How can a small helical protein grip a surface where aromatic and aliphatic side chains lie among acidic ones? Covering nonpolar groups is generally favorable, but taking water away from a carboxylate is costly unless a polar partner replaces it. This site, on the strands and loops of a MoaF-like domain-containing protein from the Terrabacteria group, poses that problem for a 92-residue minibinder.

Target sequence: MTVFEKVRGKRVDVDYESGDHYVSDYLSESELRWNALSVVGEGEPSSEVDPYDAVALGEDVYMVNWIEEAGVVASQVADFGNSRVTTFLTWPEEGAHGGRGKMVLEGRLTLVG

Starting binder: MSEGERREEENRRYREMEEEAERKLKEVIRLAKEFREKGIKSKEFEGLLKQILDIREKAKKDARAFLIYFHILNEALEVAERVKRGEGIDNQ

Backbone model:
Amino acid sequence: MTVFEKVRGKRVDVDYESGDHYVSDYLSESELRWNALSVVGEGEPSSEVDPYDAVALGEDVYMVNWIEEAGVVASQVADFGNSRVTTFLTWPEEGAHGGRGKMVLEGRLTLVG
Amino acid sequence: MSEGERREEENRRYREMEEEAERKLKEVIRLAKEFREKGIKSKEFEGLLKQILDIREKAKKDARAFLIYFHILNEALEVAERVKRGEGIDNQ
Repeated sequence: MTVFEKVRGKRVDVDYESGDHYVSDYLSESELRWNALSVVGEGEPSSEVDPYDAVALGEDVYMVNWIEEAGVVASQVADFGNSRVTTFLTWPEEGAHGGRGKMVLEGRLTLVG
Repeated sequence: MSEGERREEENRRYREMEEEAERKLKEVIRLAKEFREKGIKSKEFEGLLKQILDIREKAKKDARAFLIYFHILNEALEVAERVKRGEGIDNQ
């Protein structure tokens, strides 16, 4: 079962402990749209459609990886069985080890809709 | 909690983070001036400062960029604290 089939047209609510909050739409077996729920200044909420690759790590657990237009790489472990999410982000950063900044975000993951 | 109430709470929290980021940026800039005046060199701090300034405008209108910006601000302040304790100084 692919992650696209697991989601079955629902949205994936990703509520990180940091306070960052996103909703992901799986548009196909190969593309997702992440949407930030916060509004920055007077602009629109941030979102982007990115190609993704996913690997089933278990019955209800997936690793979902994508690269964003700005060069951010996301590697997300979505555990639908325990409603947990862990996301590794990396981005270009001068002076950092390997020339890349990184962070790990942890939070709650819920199917909605 | 209704979706409208949740969205309002999240916007309030985000605005607080924006205000905090502005305070952190002012402190980073102040430390940069202090280090320059005292002849203190740190490639790590200077690299982070450059990236902060490069991403700042995008961070004003993009939540993903803001997430990274906020993290780098915190990282720069941590590095600056180590430099003030005499750790990680390059002295060029």

All structures and changes in binding described here come from computation, not experiment. Each variant makes one substitution in the binder and is compared with the parent sequence, the best design up to that point.

## Variant 1: D62->Y

Q: What happens when D62->Y puts an aromatic ring in the loop before helix 3?

A: The substitution is predicted to be harmful. Binder D62 hydrogen-bonds to target S46, whereas the tyrosine variant cannot be placed reliably on the target. A small polar residue may suit this loop better, and D62 stays.

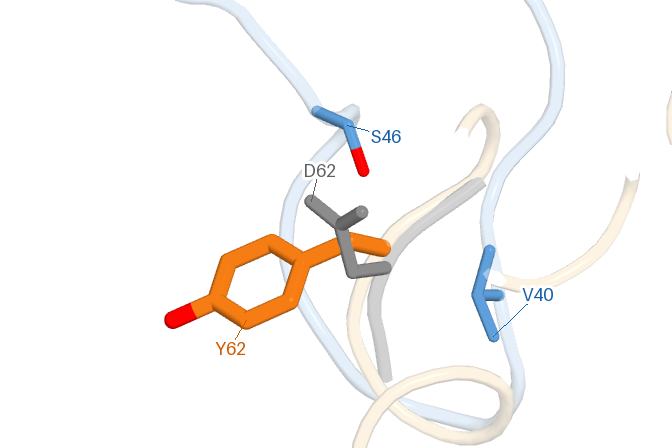
D62->Y overlaid on the parent's pose near target V40 and S46, with the old side chain gray, the new one orange and target residues blue. Dashes in these pictures mark polar contacts in a single prediction; the description keeps to bonds found in a majority of the models.

## Variant 2: R64->F

Q: How does R64->F, in helix 3, fare?

A: It ranks worse. Binder R64 forms a salt bridge with target E68, hydrogen-bonds to Y22 and lies against W34 and L89. Phenylalanine leaves the binding geometry uncertain. Its ring can supply neither polar interaction, which probably matters here.

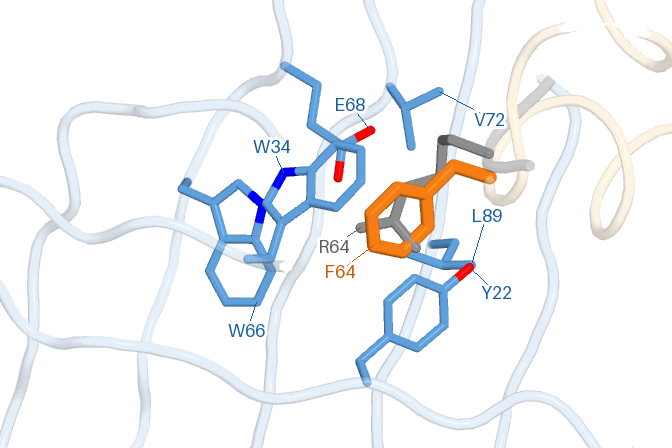
R64->F among target Y22, W34, E68 and L89.

## Variant 3: Q51->K

Q: Does adding a positive charge to helix 2 with Q51->K change anything?

A: The effect is predicted to be neutral. Both side chains touch target E93, but lysine loses glutamine's hydrogen bond to the E94 backbone. Elsewhere, binder R13 gains a salt bridge to target D15 and a hydrogen bond to the G19 backbone, perhaps offsetting that loss. The parent sequence keeps Q51.

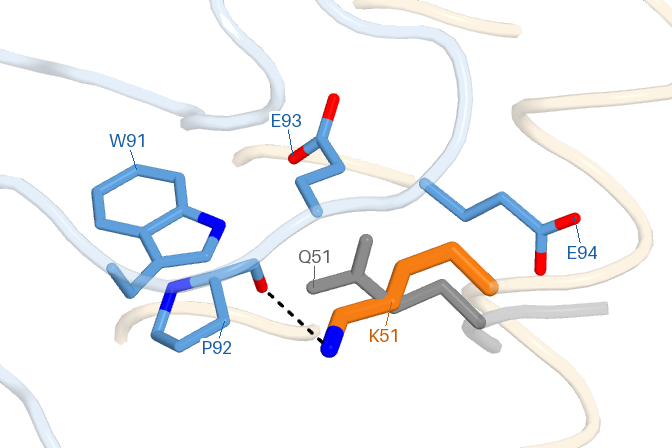
Q51->K beside target W91, P92, E93 and E94.

## Variant 4: R64->K

Q: R64->K preserves the charge in helix 3. Are the two residues interchangeable?

A: Lysine is predicted to diminish binding, and no dependable model of the complex emerges. Charge alone seems insufficient: arginine's longer reach and branched, flat tip may be what lets it engage target Y22 and E68 together.

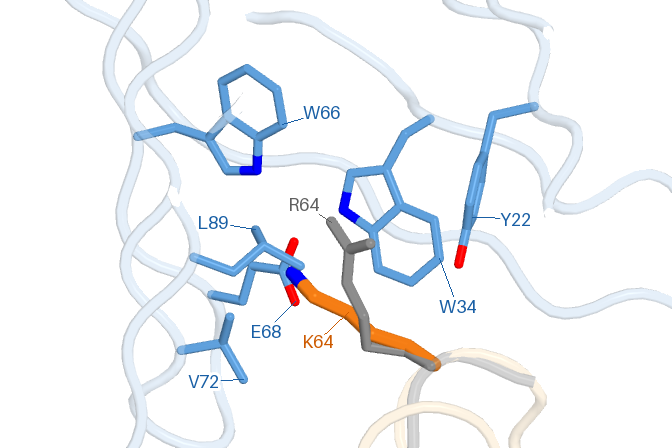
R64->K overlaid on the parent's pose near target Y22, W34 and E68.

## Variant 5: A63->K

Q: What does A63->K do at the start of helix 3?

A: It is predicted to be deleterious. The backbone of binder A63 hydrogen-bonds to target S46, so the chains approach closely here. The lysine variant has no clear placement, possibly because a long, charged side chain fits poorly in that space.

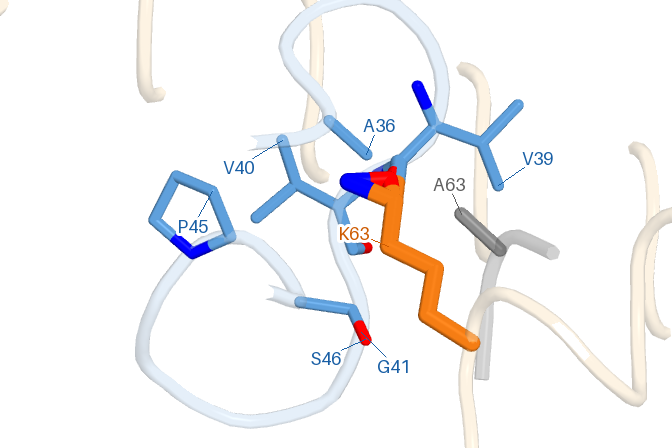
A63->K near target A36, V40 and S46.

## Variant 6: E18->G

Q: E18->G removes a side chain from helix 1. What follows?

A: The removal is predicted to be harmless. Binder E18 hydrogen-bonds to the backbone of target G41, while glycine makes no lasting contact, suggesting that this bond contributes little. With nothing gained, E18 stays.

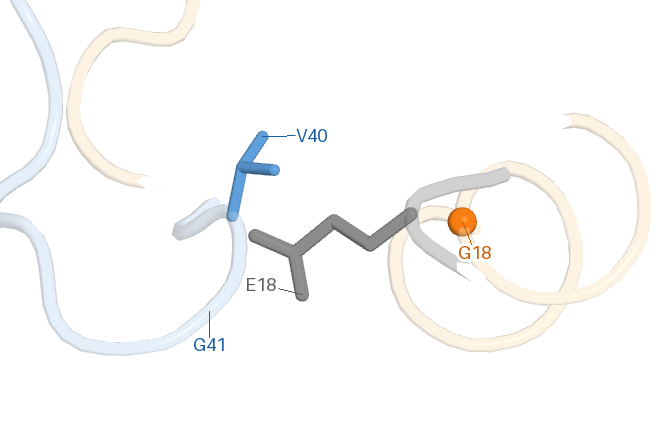
E18->G beside target V40 and G41.

## Variant 7: L48->K

Q: What comes of exchanging a nonpolar residue for a basic one in helix 2, with L48->K?

A: This is predicted to boost binding. Leucine only grazes target E93, whereas lysine forms a salt bridge with it, apparently giving the acidic loop a more suitable partner. K48 enters the parent sequence.

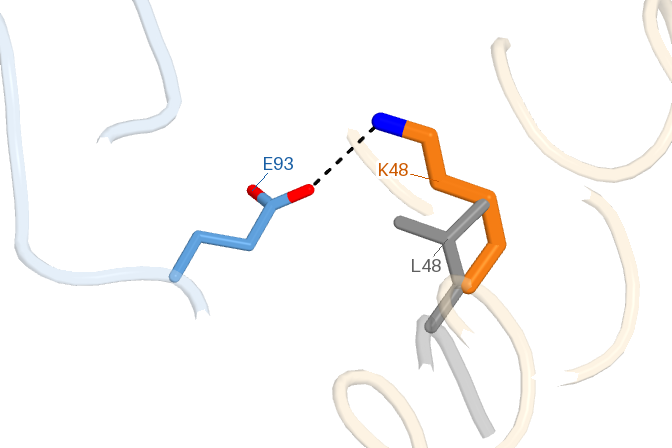
L48->K beside target E93.

## Variant 8: K48->E

Q: And if K48->E reverses that charge?

A: The variant ranks worse. The salt bridge gives way to a negative charge near target E93. Lysine outranks both leucine and glutamate, which points to the sign of the charge as the useful feature. K48 is retained.

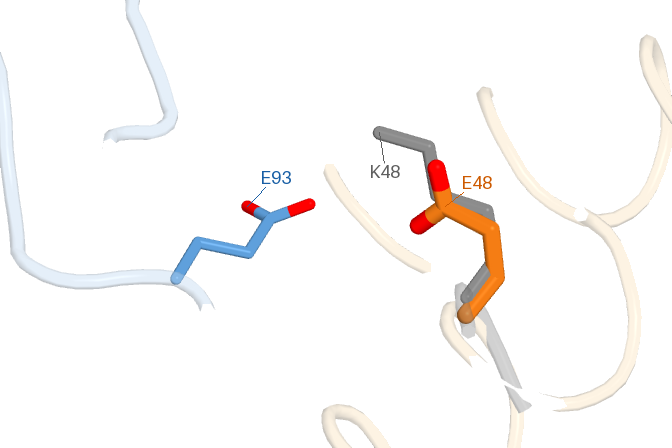
K48->E beside target E93.

## Variant 9: R64->V

Q: How does helix 3 respond to the small, branched side chain of R64->V?

A: The substitution is predicted to be very harmful, and the binder's placement becomes unreliable. Valine cannot reproduce arginine's bonds to target Y22 and E68, and is probably too short to reach W34 and L89.

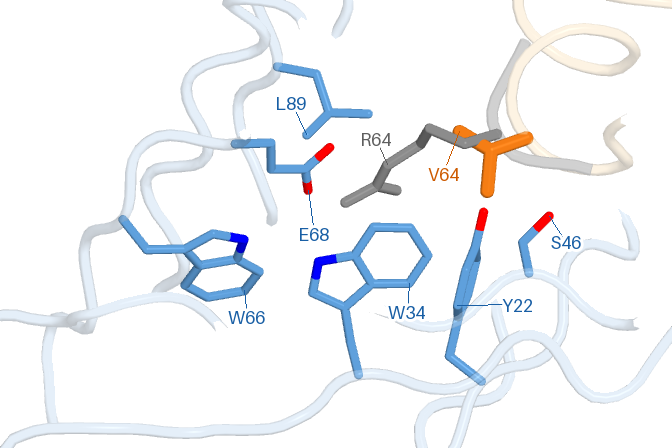
R64->V overlaid on the parent's pose near target Y22, W34, E68 and L89.

## Variant 10: R64->F

Q: What does R64->F do now that the binder carries K48?

A: It ranks far worse than this parent, again without a trustworthy bound structure. The added lysine in helix 2 does not appear to compensate for losing arginine's bonds to target Y22 and E68. R64 stays.

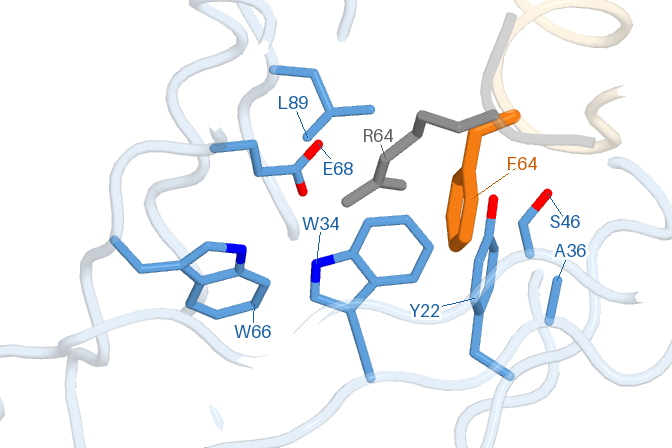
R64->F overlaid on the parent's pose near target Y22, W34 and E68.

## Variant 11: I68->Y

Q: What is the effect of an aromatic residue one turn along helix 3, through I68->Y?

A: It is predicted to diminish binding sharply. Binder I68 rests against target W91, while the tyrosine variant has no well-defined binding mode. Its larger, rigid ring may not fit beside the tryptophan.

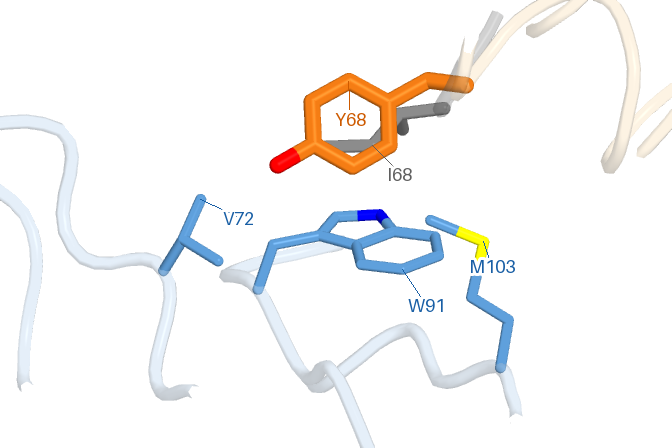
I68->Y near target V72, W91 and M103.

## Variant 12: L67->M

Q: L67->M puts a longer, unbranched side chain in helix 3. How does it compare?

A: Methionine is predicted to be beneficial. It keeps leucine's contacts with target D20, M103 and L105 and adds Y22. Binder R64 also settles against that tyrosine, although binder E10 loses its packing with target H21. Extra reach toward Y22 plausibly explains the gain, and M67 is carried forward.

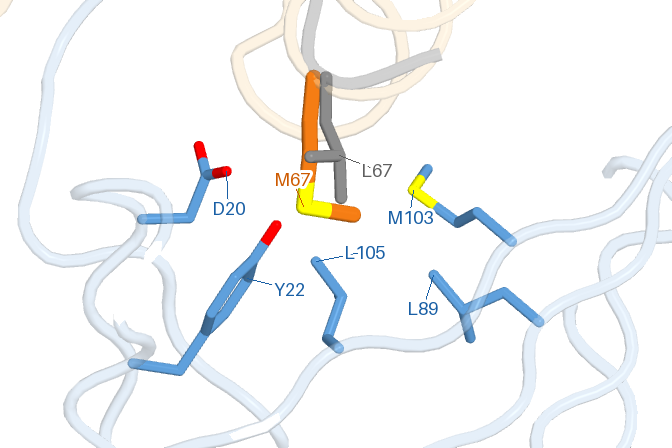
L67->M among target D20, Y22, M103 and L105.

## Variant 13: I68->M

Q: What about methionine next door, with I68->M?

A: Here it is predicted to be strongly deleterious. Methionine keeps the contact with target W91 and adds V72. Binder R13 gains a salt bridge to target D15, binder M67 replaces R64 against target L89, and binder I72 loses touch with target W91. This reshuffling may be unfavorable, but the contacts do not explain so large a drop. I68 stays.

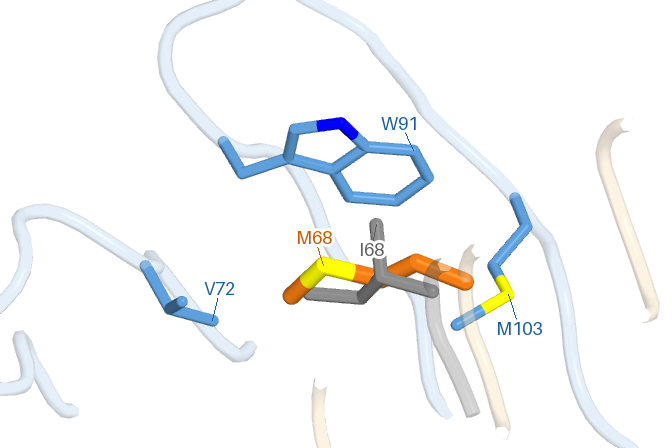
I68->M near target V72, W91 and M103.

## Variant 14: A63->T

Q: Does the modest enlargement A63->T matter at the start of helix 3?

A: It ranks about the same. Threonine retains the backbone hydrogen bond to target S46, touches A36 and V40, and hydrogen-bonds to the S38 backbone, while binder R64 loses contact with target L89. Extra contacts need not improve a prediction, and the parent sequence keeps A63.

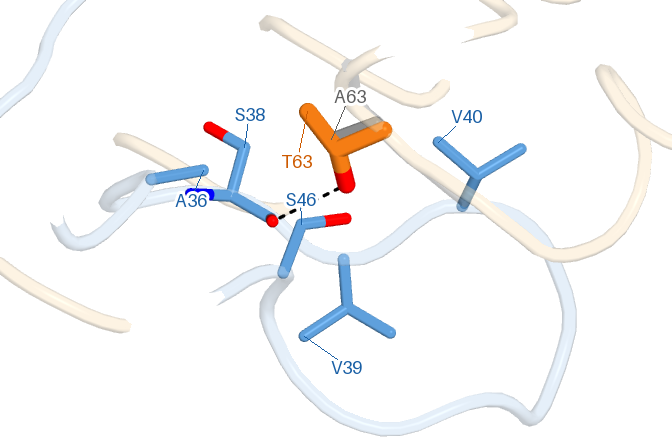
A63->T among target A36, S38, V40 and S46.

## Variant 15: Q51->A

Q: What happens when Q51->A shortens a side chain in helix 2?

A: The substitution is predicted to be helpful. In this parent, glutamine simply touches target E93, as does alanine, so the contacts offer no explanation. Alanine's preference for helices might contribute. A51 joins the parent sequence.

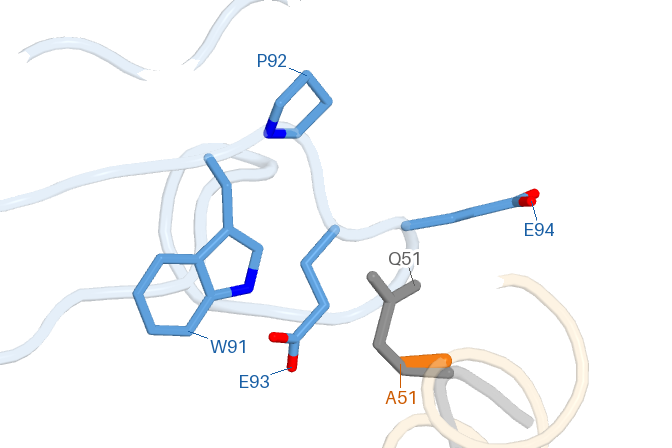
Q51->A beside target W91, P92, E93 and E94.

## Variant 16: M67->Q

Q: M67->Q introduces an amide into helix 3. Which way does the ranking move?

A: The variant ranks better. Glutamine gives up contact with target L105 but still meets D20, Y22 and M103, and now hydrogen-bonds to D20 and Y22. It likely combines methionine's reach with a match for these polar groups. Elsewhere, binder R13 gains a salt bridge to target D15 and binder M17 touches target G19, while binder E18 loses its bond to target G41. Q67 is carried forward.

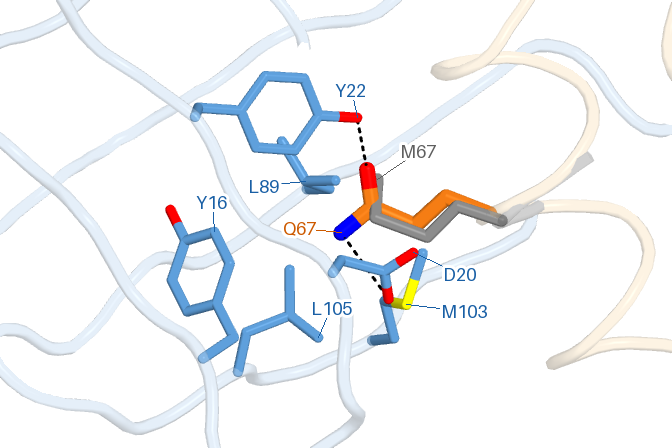
M67->Q among target D20, Y22, M103 and L105.

## Variant 17: I72->A

Q: How does trimming a side chain farther along helix 3, with I72->A, turn out?

A: It is predicted to be harmful. Isoleucine lies against target W91, whereas alanine makes no consistent contact. Binder Q67 also loses its hydrogen bond to target D20. These losses seem to outweigh any relief from binder E75 no longer sitting near the like charge of target E93, and I72 stays.

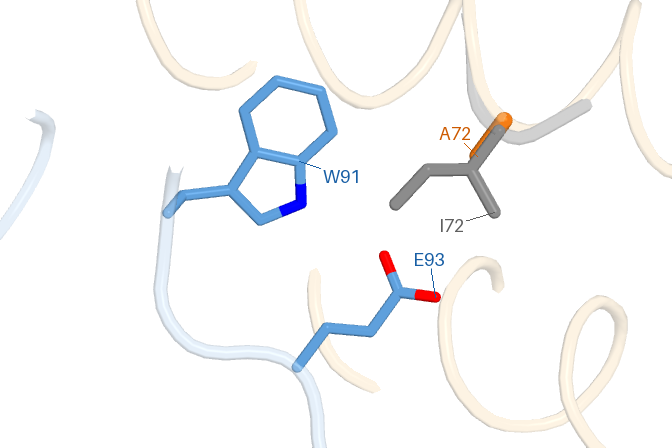
I72->A near target W91 and E93.

## What the predictions favor

The best design is variant 16, which carries L48->K, Q51->A and L67->Q (by way of methionine) and ranks far better than the start. Its interface is modelled with confidence.

Final binder: MSEGERREEENRRYREMEEEAERKLKEVIRLAKEFREKGIKSKEFEGKLKAILDIREKAKKDARAFQIYFHILNEALEVAERVKRGEGIDNQ

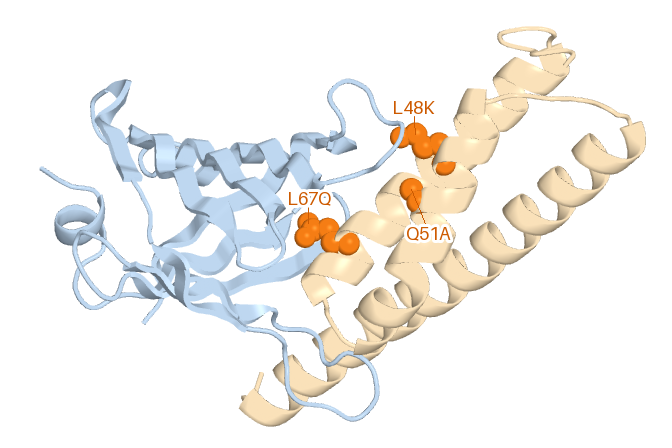
The final complex, with the target pale blue, the binder pale orange and the side chains that differ from the start as orange spheres.

The predictions favor an interface built around binder helix 3. Arginine at 64 pairs with target E68 and Y22 while lying against W34, V72 and L89. Glutamine at 67 offers hydrogen bonds to target D20 and Y22. Isoleucines at 68 and 72 cover target W91, alongside binder H71, which is untested.

On helix 2, they favor a positive charge at 48 facing target E93, and alanine at 51. Binder K50 pairs with target E94, and binder E10, R13, Y14 and M17 add contacts from helix 1, though no variant isolates their worth.

The binder substitutions to avoid, on these predictions, are lysine, valine or phenylalanine at 64, tyrosine or methionine at 68, alanine at 72, an acid at 48 and tyrosine at 62. Position 63 is best kept small, accepting alanine or threonine but not lysine.